The target is an NAD(P)-binding domain-containing protein from Actinomycetes.

Target sequence: MRVTLLGATGATGALVLPILERDHEVTVLARRPDRVTASSPGTRLHRGDATDPAAVRGAVSAAEAVITLVAAPRGDAPGTVRSQATGVLLSAAQEVAPGAHLVLVSALGGAASAGQLSRFGRMIYAAAVGRERLAEVDRQERLVTGTALSATLVRPPKLDDEPATGILEVTGRVKASQSLHRADLAKFLADVIHRRPPGPQAVTVVSR

Starting minibinder: PTPQEDREFAEFLEEFLKVLKYADKNADSKDPESLFAGISPKDLLNNTLAVKKKEAPKAHEMLVAYLAAQQ

Predicted structure:
């Protein structure tokens, strides 16, 4: 299928891109395409910013699925890149790819998923992540759930680089100490694009 | 402290120490994908003390006492 990857320059992007390239026609949108290690000569590298509407429309125009990993590192300004890029993606998809399945990496701990944490787990998340960054996650999720698009919000806890141990989707409680291995997340992202829900949904995932 | 307060603190401490260990391993990370990345153990501890002082003052006192005992 035709898959567009946004935010590919991070550690998860480096793991998911080669998995996608095995079975899909991949387009990557990146500000620095030279920083992207593509393993297939057929992979299209599109230069652009994920907050630029024209760049995103160009990158997703033929997409059957879109995976977005776009976020800002701790301390970068503006602190609204995640929600801005999400808004741009949603608008572009409605205009040029309304049938595409959007897979958006969110996070555990926004307003809709905070109930999966105990009171102390929420305090640890507030201390470790920060109120403003959790609010940014909530803004992303509210934008997505406000549409009728086929969309999956993937909510990981803290990420690490341990080898894959398998995915567990959790509808109940998550401990603040639980992690998701980036290798498990990458495999899950490559699988979840096939679900194509009729509207927005969210899944919380941890490593076994 | 009451037996309930002791149990709640022990549960918190178990989780918190694991998150501190994570923070130590990831303090220099600039990974935009992990919201926990890039916080030092010192900053995580100071932030946790500030949150608990405001929202859970007895748990704050117990954490301060625990840390003093580790010296």
């Amino acid at each position: 299928m035709r898959v567009t990857l946004l935010g590919a320059t991070g550690a998860t992007g480096a793991l998911v891109l080669p998995i996608l390239e095995r079975d899909h026609e991949v387009t990557v949108l990146a500000r620095r395409p030279d920083r992207v290690t593509a393993s297939s000569p057929g992979t299209r590298l599109h230069r652009g910013d994920a907050t630029d509407p024209a760049a995103v429309r160009g990158a997703v125009s033929a997409a059957e699925a879109v995976i977005t990993l776009v976020a800002a590192p701790r301390g970068d300004a503006p602190g609204t890149v995640r929600s801005q890029a999400t808004g741009v993606l949603l608008s572009a998809a409605q205009e040029v790819a309304p049938g595409a399945h959007l897979v958006l990496v969110s996070a555990l701990g926004g307003a809709a998923s905070a109930g999966q944490l105990s009171r102390f787990g929420r305090m640890i998340y507030a201390a470790a992540v920060g109120r403003e960054r959790l609010a940014e996650v909530d803004r992303q999720e509210r934008l997505v759930t406000g549409t009728a698009l086929s969309a999956t919000l993937v909510r990981p806890p803290k990420l690490d680089d341990e080898p894959a141990t398998g995915i567990l989707e959790v509808t109940g409680r998550v401990k603040a100490s639980q992690s998701l291995h980036r290798a498990d997340l990458a495999k899950f992202l490559a699988d979840v694009i096939h679900r194509r829900p009729p509207g927005p949904q969210a899944v919380t995932v941890v490593s076994r | 402290p009451t037996p309930q307060e002791d149990r709640e603190f022990a549960e918190f401490l178990e989780e918190f120490l694991k998150v501190l260990k994570y923070a130590d391993k990831n303090a220099d990370s600039k990974d935009p994908e992990s919201l926990f990345a890039g916080i030092s153990p010192k900053d995580l501890l100071n932030n946790t003390l500030a949150v608990k002082k405001k929202e859970a003052p007895k748990a704050h006192e117990m954490l301060v006492a625990y840390l003093a005992a580790q010296q």

Every structure here is a computed model, and every binding outcome is a prediction drawn from it rather than a measurement.

What happens with Leu35Pro, in the loop between the binder's first two helices? The candidate ranks worse than the starting design, our baseline. Leucine rests against target Ala107 and Val129, while its backbone hydrogen-bonds to Arg74 and Arg133. Proline keeps Ala107 and reaches target Pro156 and Pro157, but gives up Val129 and those bonds, perhaps because its ring constrains the loop.

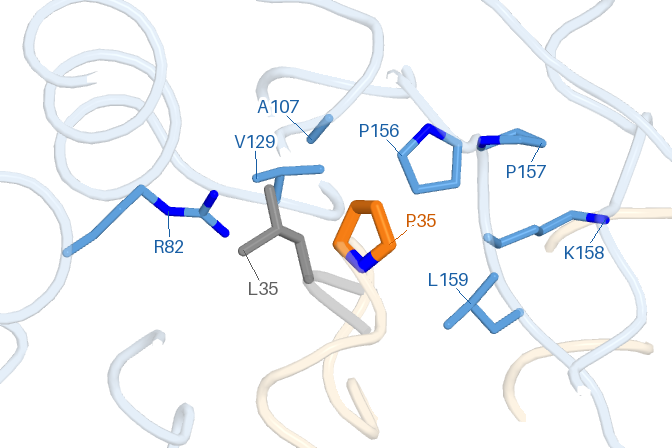
Leu35Pro near target Ala107, Val129, Pro156 and Pro157, with the old side chain gray, the new one orange and target residues blue. Dashes in these pictures mark polar contacts in a single prediction; the description keeps to bonds found in a majority of the models.

How does Ser34Arg, next door, fare? It ranks worse. Serine touches target Leu159 and hydrogen-bonds to its backbone. Arginine trades this for a backbone bond to target Arg74 and a salt bridge with Asp161, but its positive charge lies near target Arg182, which probably repels it.

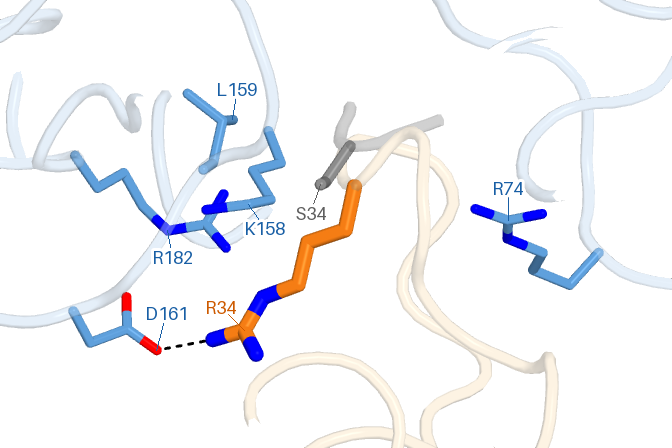
Ser34Arg with target Arg74, Leu159, Asp161 and Arg182.

What if the loop exchanges a charge for a hydrocarbon through Glu33Ile? The ranking is about the same, and the baseline stays. Glutamate's hydrogen bonds to target Thr12 give way to nonpolar contacts with target Thr12, Leu69, Val105 and Leu159. The new packing may offset the lost polar interactions, which include the bond from binder Ser34 to target Leu159.

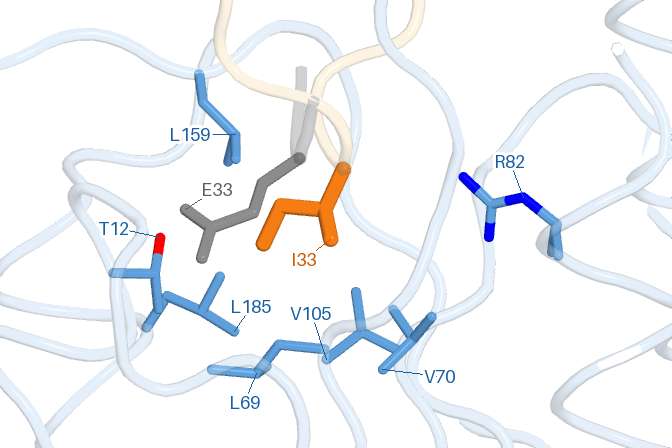
Glu33Ile among target Thr12, Leu69, Val105 and Leu159.

Where does Lys30Tyr/Leu44Ile, in the loop and second helix, land? It ranks far worse. Lysine only grazed target Pro73, whereas tyrosine lies against Pro73 and Arg74 and bonds to the Ala72 backbone. Isoleucine, however, loses target Ala127, and binder Glu15 loses its hydrogen bonds to target Ser177. Neither replacement can be blamed alone.

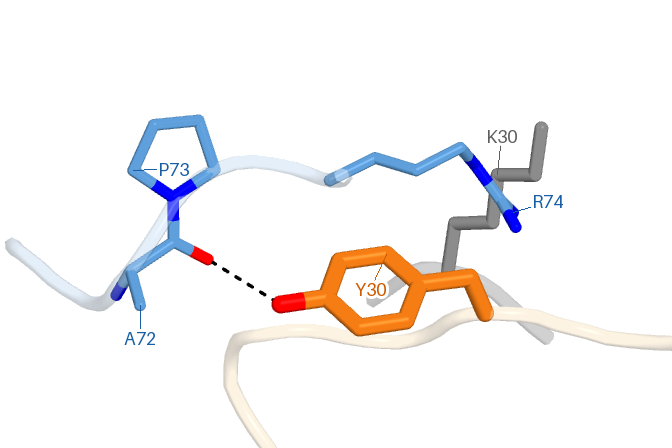
Lys30Tyr beside target Ala72, Pro73 and Arg74.

What about Glu15Gln/Leu35Asp, which removes a negative charge from the first helix and adds one to the loop? This pair ranks worse. Glutamine still touches target Ser177 but no longer hydrogen-bonds to it. Aspartate forms salt bridges with target Arg82 and Arg133 while losing Ala107. Those bridges may not repay the cost of taking a charge out of water, though either replacement could be responsible.

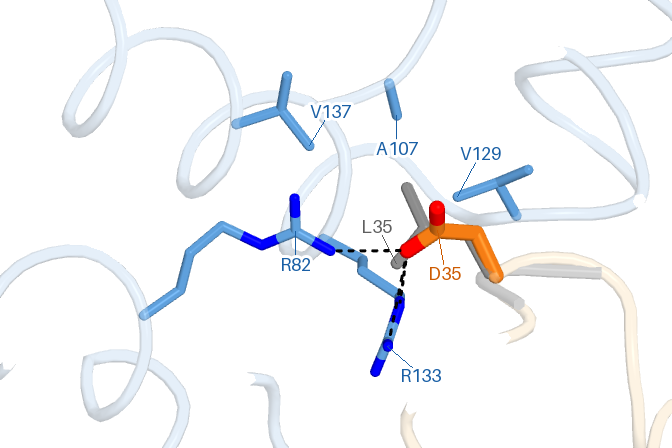
Leu35Asp with target Arg82, Ala107, Val129 and Arg133.

How does the loop take Pro32Lys? The result ranks worse. Proline fits along target Ala71, Ala72 and Pro73, while lysine meets only Pro73, and binder Ile39 loses target Arg74 and Ala128. The rigid ring plausibly holds the loop against this surface.

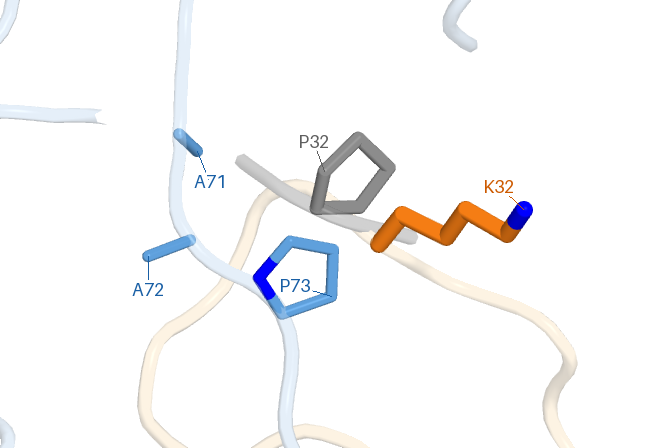
Pro32Lys alongside target Ala71, Ala72 and Pro73.

What do the larger loop side chains of Ser34Tyr/Ala37Arg do? They leave the candidate ranking far worse. Tyrosine touches target Leu159 without serine's hydrogen bond, and arginine touches target Arg74 without alanine's backbone bond. Binder Pro32 also parts from target Ala71 and Ala72, suggesting that the combined bulk unseats the loop.

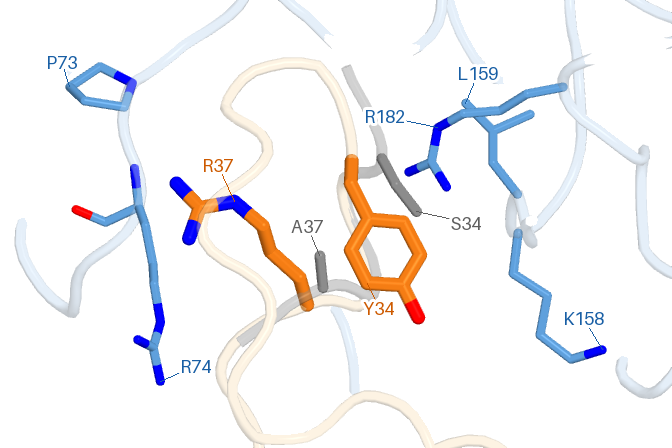
Ser34Tyr/Ala37Arg near target Arg74, Leu159 and Arg182.

And Lys18Glu/Phe36His, in the first helix and the loop? This candidate ranks better and becomes the baseline, so both replacements carry forward. Glutamate touches target Ser177 as lysine did. Histidine keeps phenylalanine's place against target Tyr125, Val129 and Lys158, but loses Ala128. The contacts do not explain the gain. A more negative binder may suit this site rich in arginine and lysine, but neither replacement is tested alone.

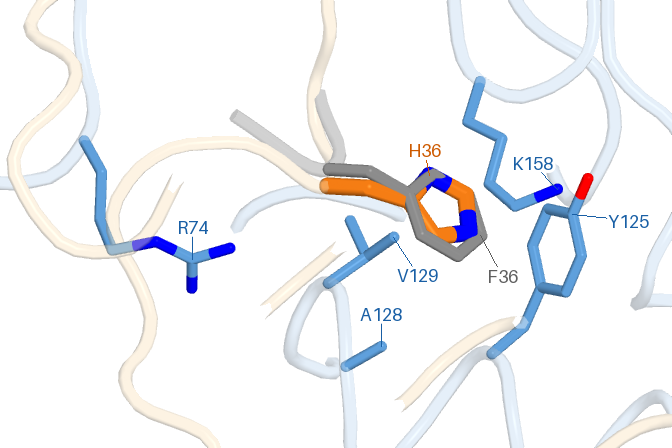
Phe36His among target Tyr125, Ala128, Val129 and Lys158.

What follows from Phe16Met in the first helix? It ranks worse than the new baseline. Both side chains meet target Ile124, but binder Ile39 loses target Ala128, and binder Ala56 loses target Met123. Flexible methionine may support the surrounding interface less well than a rigid ring.

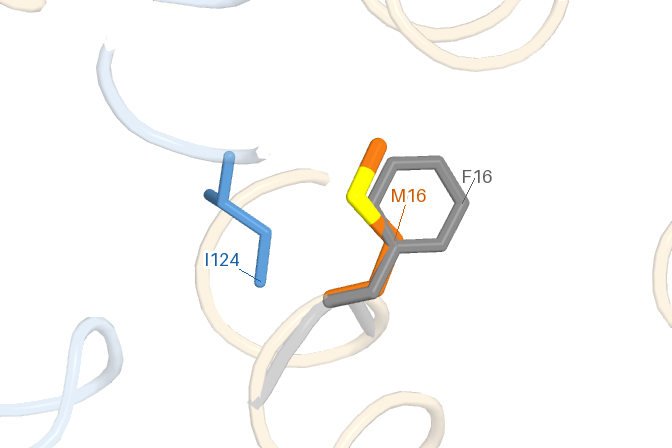
Phe16Met next to target Ile124.

How does Ser34Asn compare? It ranks about level and is not kept. Asparagine preserves both the contact with target Leu159 and the hydrogen bond to its backbone. Set beside arginine and tyrosine, it suggests that a small polar residue suits this position.

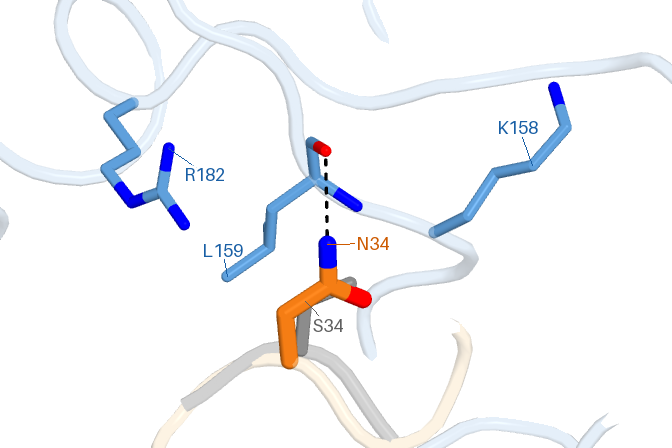
Ser34Asn with target Lys158, Leu159 and Arg182.

What would you expect of Leu35Trp/Glu55His, in the loop and second helix? Together they rank worse. Tryptophan keeps the backbone bonds and extends to target Arg82, Glu136 and Val137, but leaves Ala107. Histidine gives up glutamate's salt bridge with target Arg131 and its backbone bond to Arg119. The cost could lie at either position.

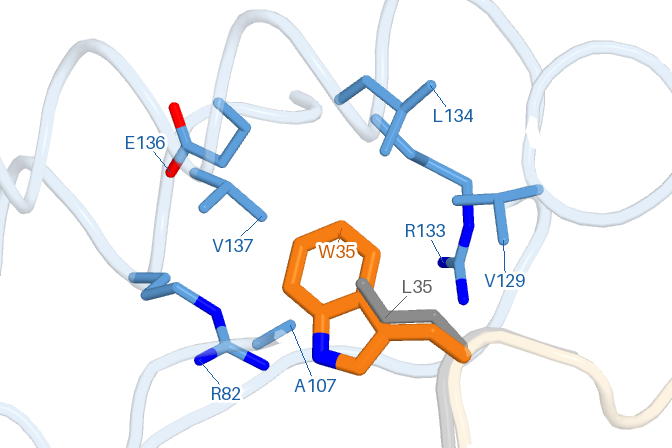
Leu35Trp amid target Arg82, Ala107, Arg133, Glu136 and Val137.

What does Tyr22Ile do in the first helix? The candidate ranks far worse. Tyrosine lies across target Lys158 and Leu159 and hydrogen-bonds to the Leu159 backbone. Isoleucine, shorter and without a hydroxyl, reaches only Lys158. Binder Ser34 also loses its bond to that backbone, so tyrosine seems to help secure helix and loop together.

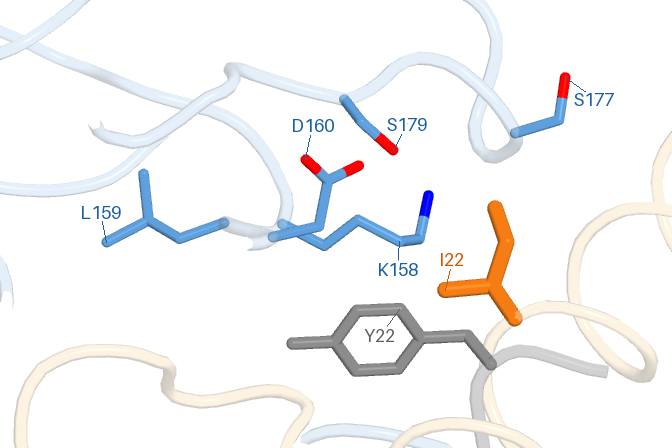
Tyr22Ile beside target Lys158, Leu159 and Asp160.

How does Leu35Asp behave on its own? It ranks far worse than the baseline. The salt bridges with target Arg82 and Arg133 form again, but the Ala107 contact and the backbone bond to Arg133 disappear, and binder Ser34 leaves target Leu159. Despite the arginines around it, this pocket appears to prefer a nonpolar occupant.

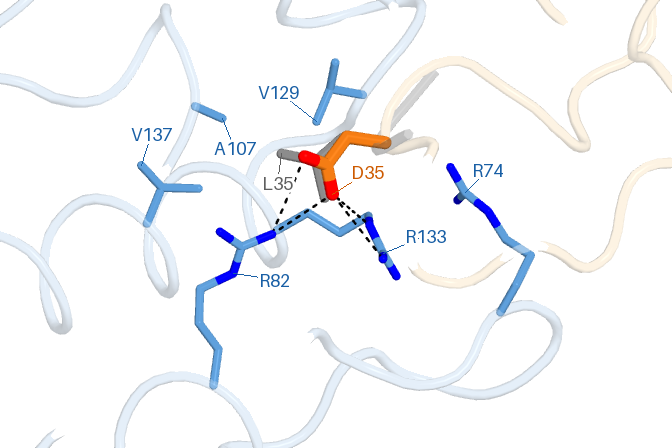
Leu35Asp near target Arg74, Arg82, Ala107 and Arg133.

What comes of Lys52Phe in the second helix? It ranks better and joins the baseline. Lysine only brushed target Phe120 and Met123, whereas phenylalanine settles against both. Covering this hydrophobic face of a target helix with a nonpolar ring is the likely benefit.

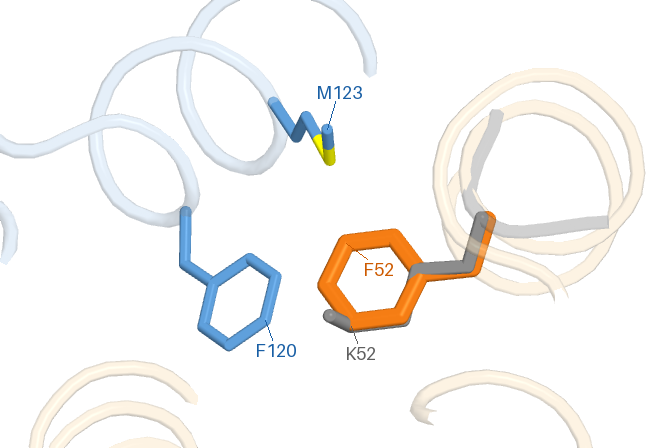
Lys52Phe with target Phe120 and Met123.

How does the loop respond to Ala37Arg/Gly38Arg? The pair ranks worse. Binder Arg37 gains hydrogen bonds to the backbone of target Ala128 and Val129 but sits near target Arg133, while binder Arg38 lies by target Arg74. Binder Pro32 and Ser34 also lose contacts. Repulsion is a plausible cause, as is the loss of glycine's flexibility.

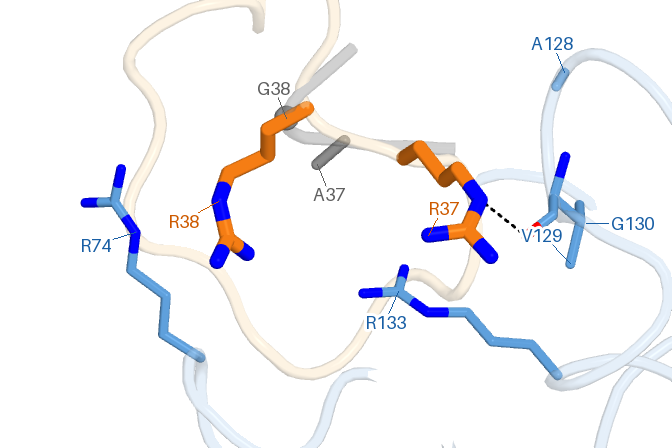
Ala37Arg/Gly38Arg near target Arg74, Ala128, Val129 and Arg133, with the old binder laid onto the new pose.

What is the effect of Glu55Tyr in the second helix? The ranking is essentially unchanged, and glutamate stays. Tyrosine merely skims target Arg119 and Met123, without the backbone bond to Arg119 or the salt bridge with Arg131. Those interactions therefore seem to contribute little.

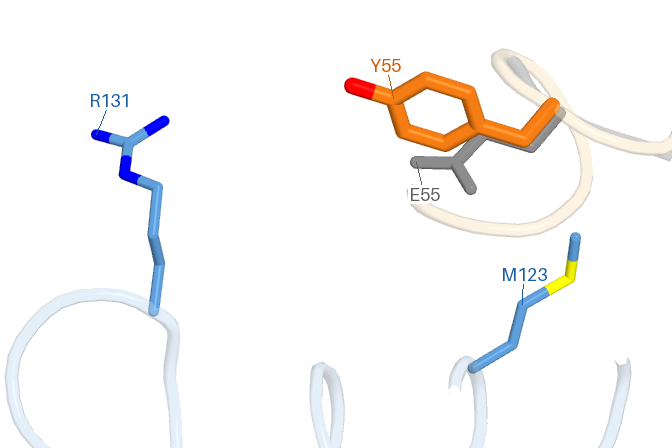
Glu55Tyr beside target Met123 and Arg131.

Where does Ile39Phe/Ala56Tyr, in the loops flanking the second helix, place? It ranks worse. Phenylalanine keeps target Arg74 and adds Ala128, while tyrosine keeps target Met123 and adds Arg119 and Phe120. These broader contacts do not explain the decline, and the two replacements cannot be separated.

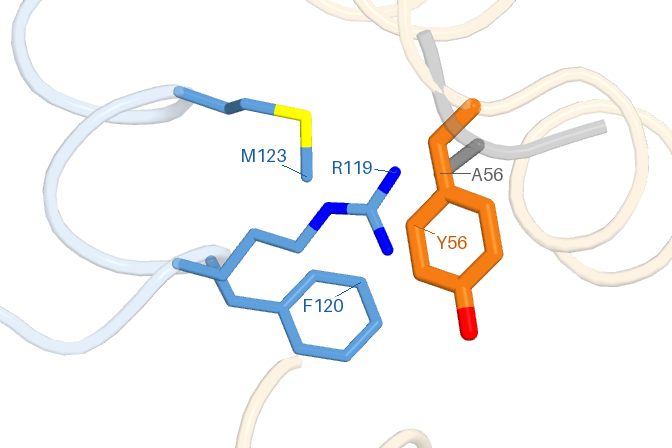
Ala56Tyr with target Arg119, Phe120 and Met123.

What if prolines enter the loop and second helix as Gly38Pro/Glu55Pro? This candidate ranks worse. Pro38 touches target Arg74 more fully than glycine did, but binder Ala37 and Ile39 lose their hold on that arginine. Pro55 gives up the salt bridge with target Arg131. Since tyrosine loses that bridge at little cost, backbone restriction at either proline is the likelier cause.

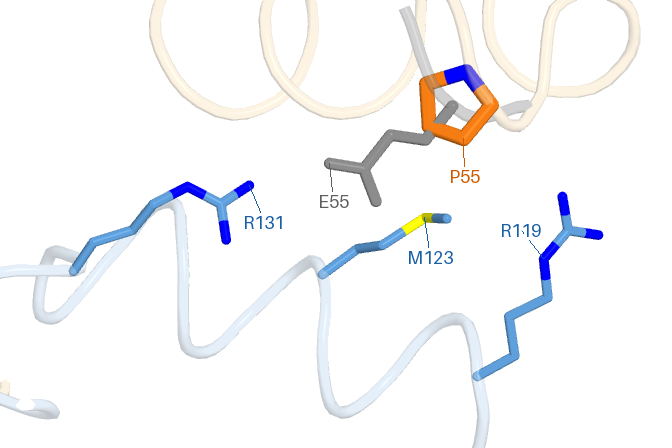
Glu55Pro near target Arg119, Met123 and Arg131.

The best design overall carries Lys18Glu/Phe36His/Lys52Phe. It ranks far better than the start, and its interface is predicted with confidence.

Final sequence: PTPQEDREFAEFLEEFLEVLKYADKNADSKDPESLHAGISPKDLLNNTLAVFKKEAPKAHEMLVAYLAAQQ

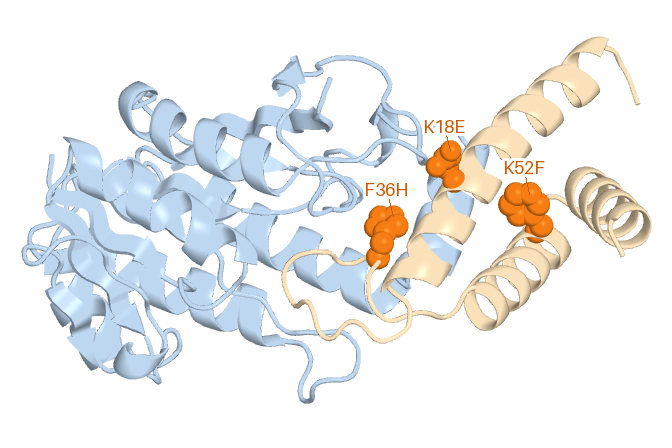
The whole final complex, with the target pale blue, the binder pale orange and the Lys18Glu/Phe36His/Lys52Phe side chains as orange spheres.

So what does this target want from a binder? In the binder's loop, the predictions favor rigid Pro32 along target Ala71 to Pro73, a small polar residue at 34 facing target Leu159, and a medium nonpolar side chain, leucine, at 35 against target Ala107 and Val129. In the helices they favor aromatic rings: binder Phe16 on target Ile124, binder Tyr22 bonding to target Leu159, and binder Phe52 over target Phe120 and Met123. Binder Glu18 and His36 are favored as a pair, while position 33 tolerates isoleucine and 55 tyrosine.

The predictions disfavor aspartate or proline at binder position 35, added positive charge in the loop facing the target's arginines, and the tested pairs that add bulk or prolines. Extra contacts or salt bridges alone do not ensure stronger predicted binding.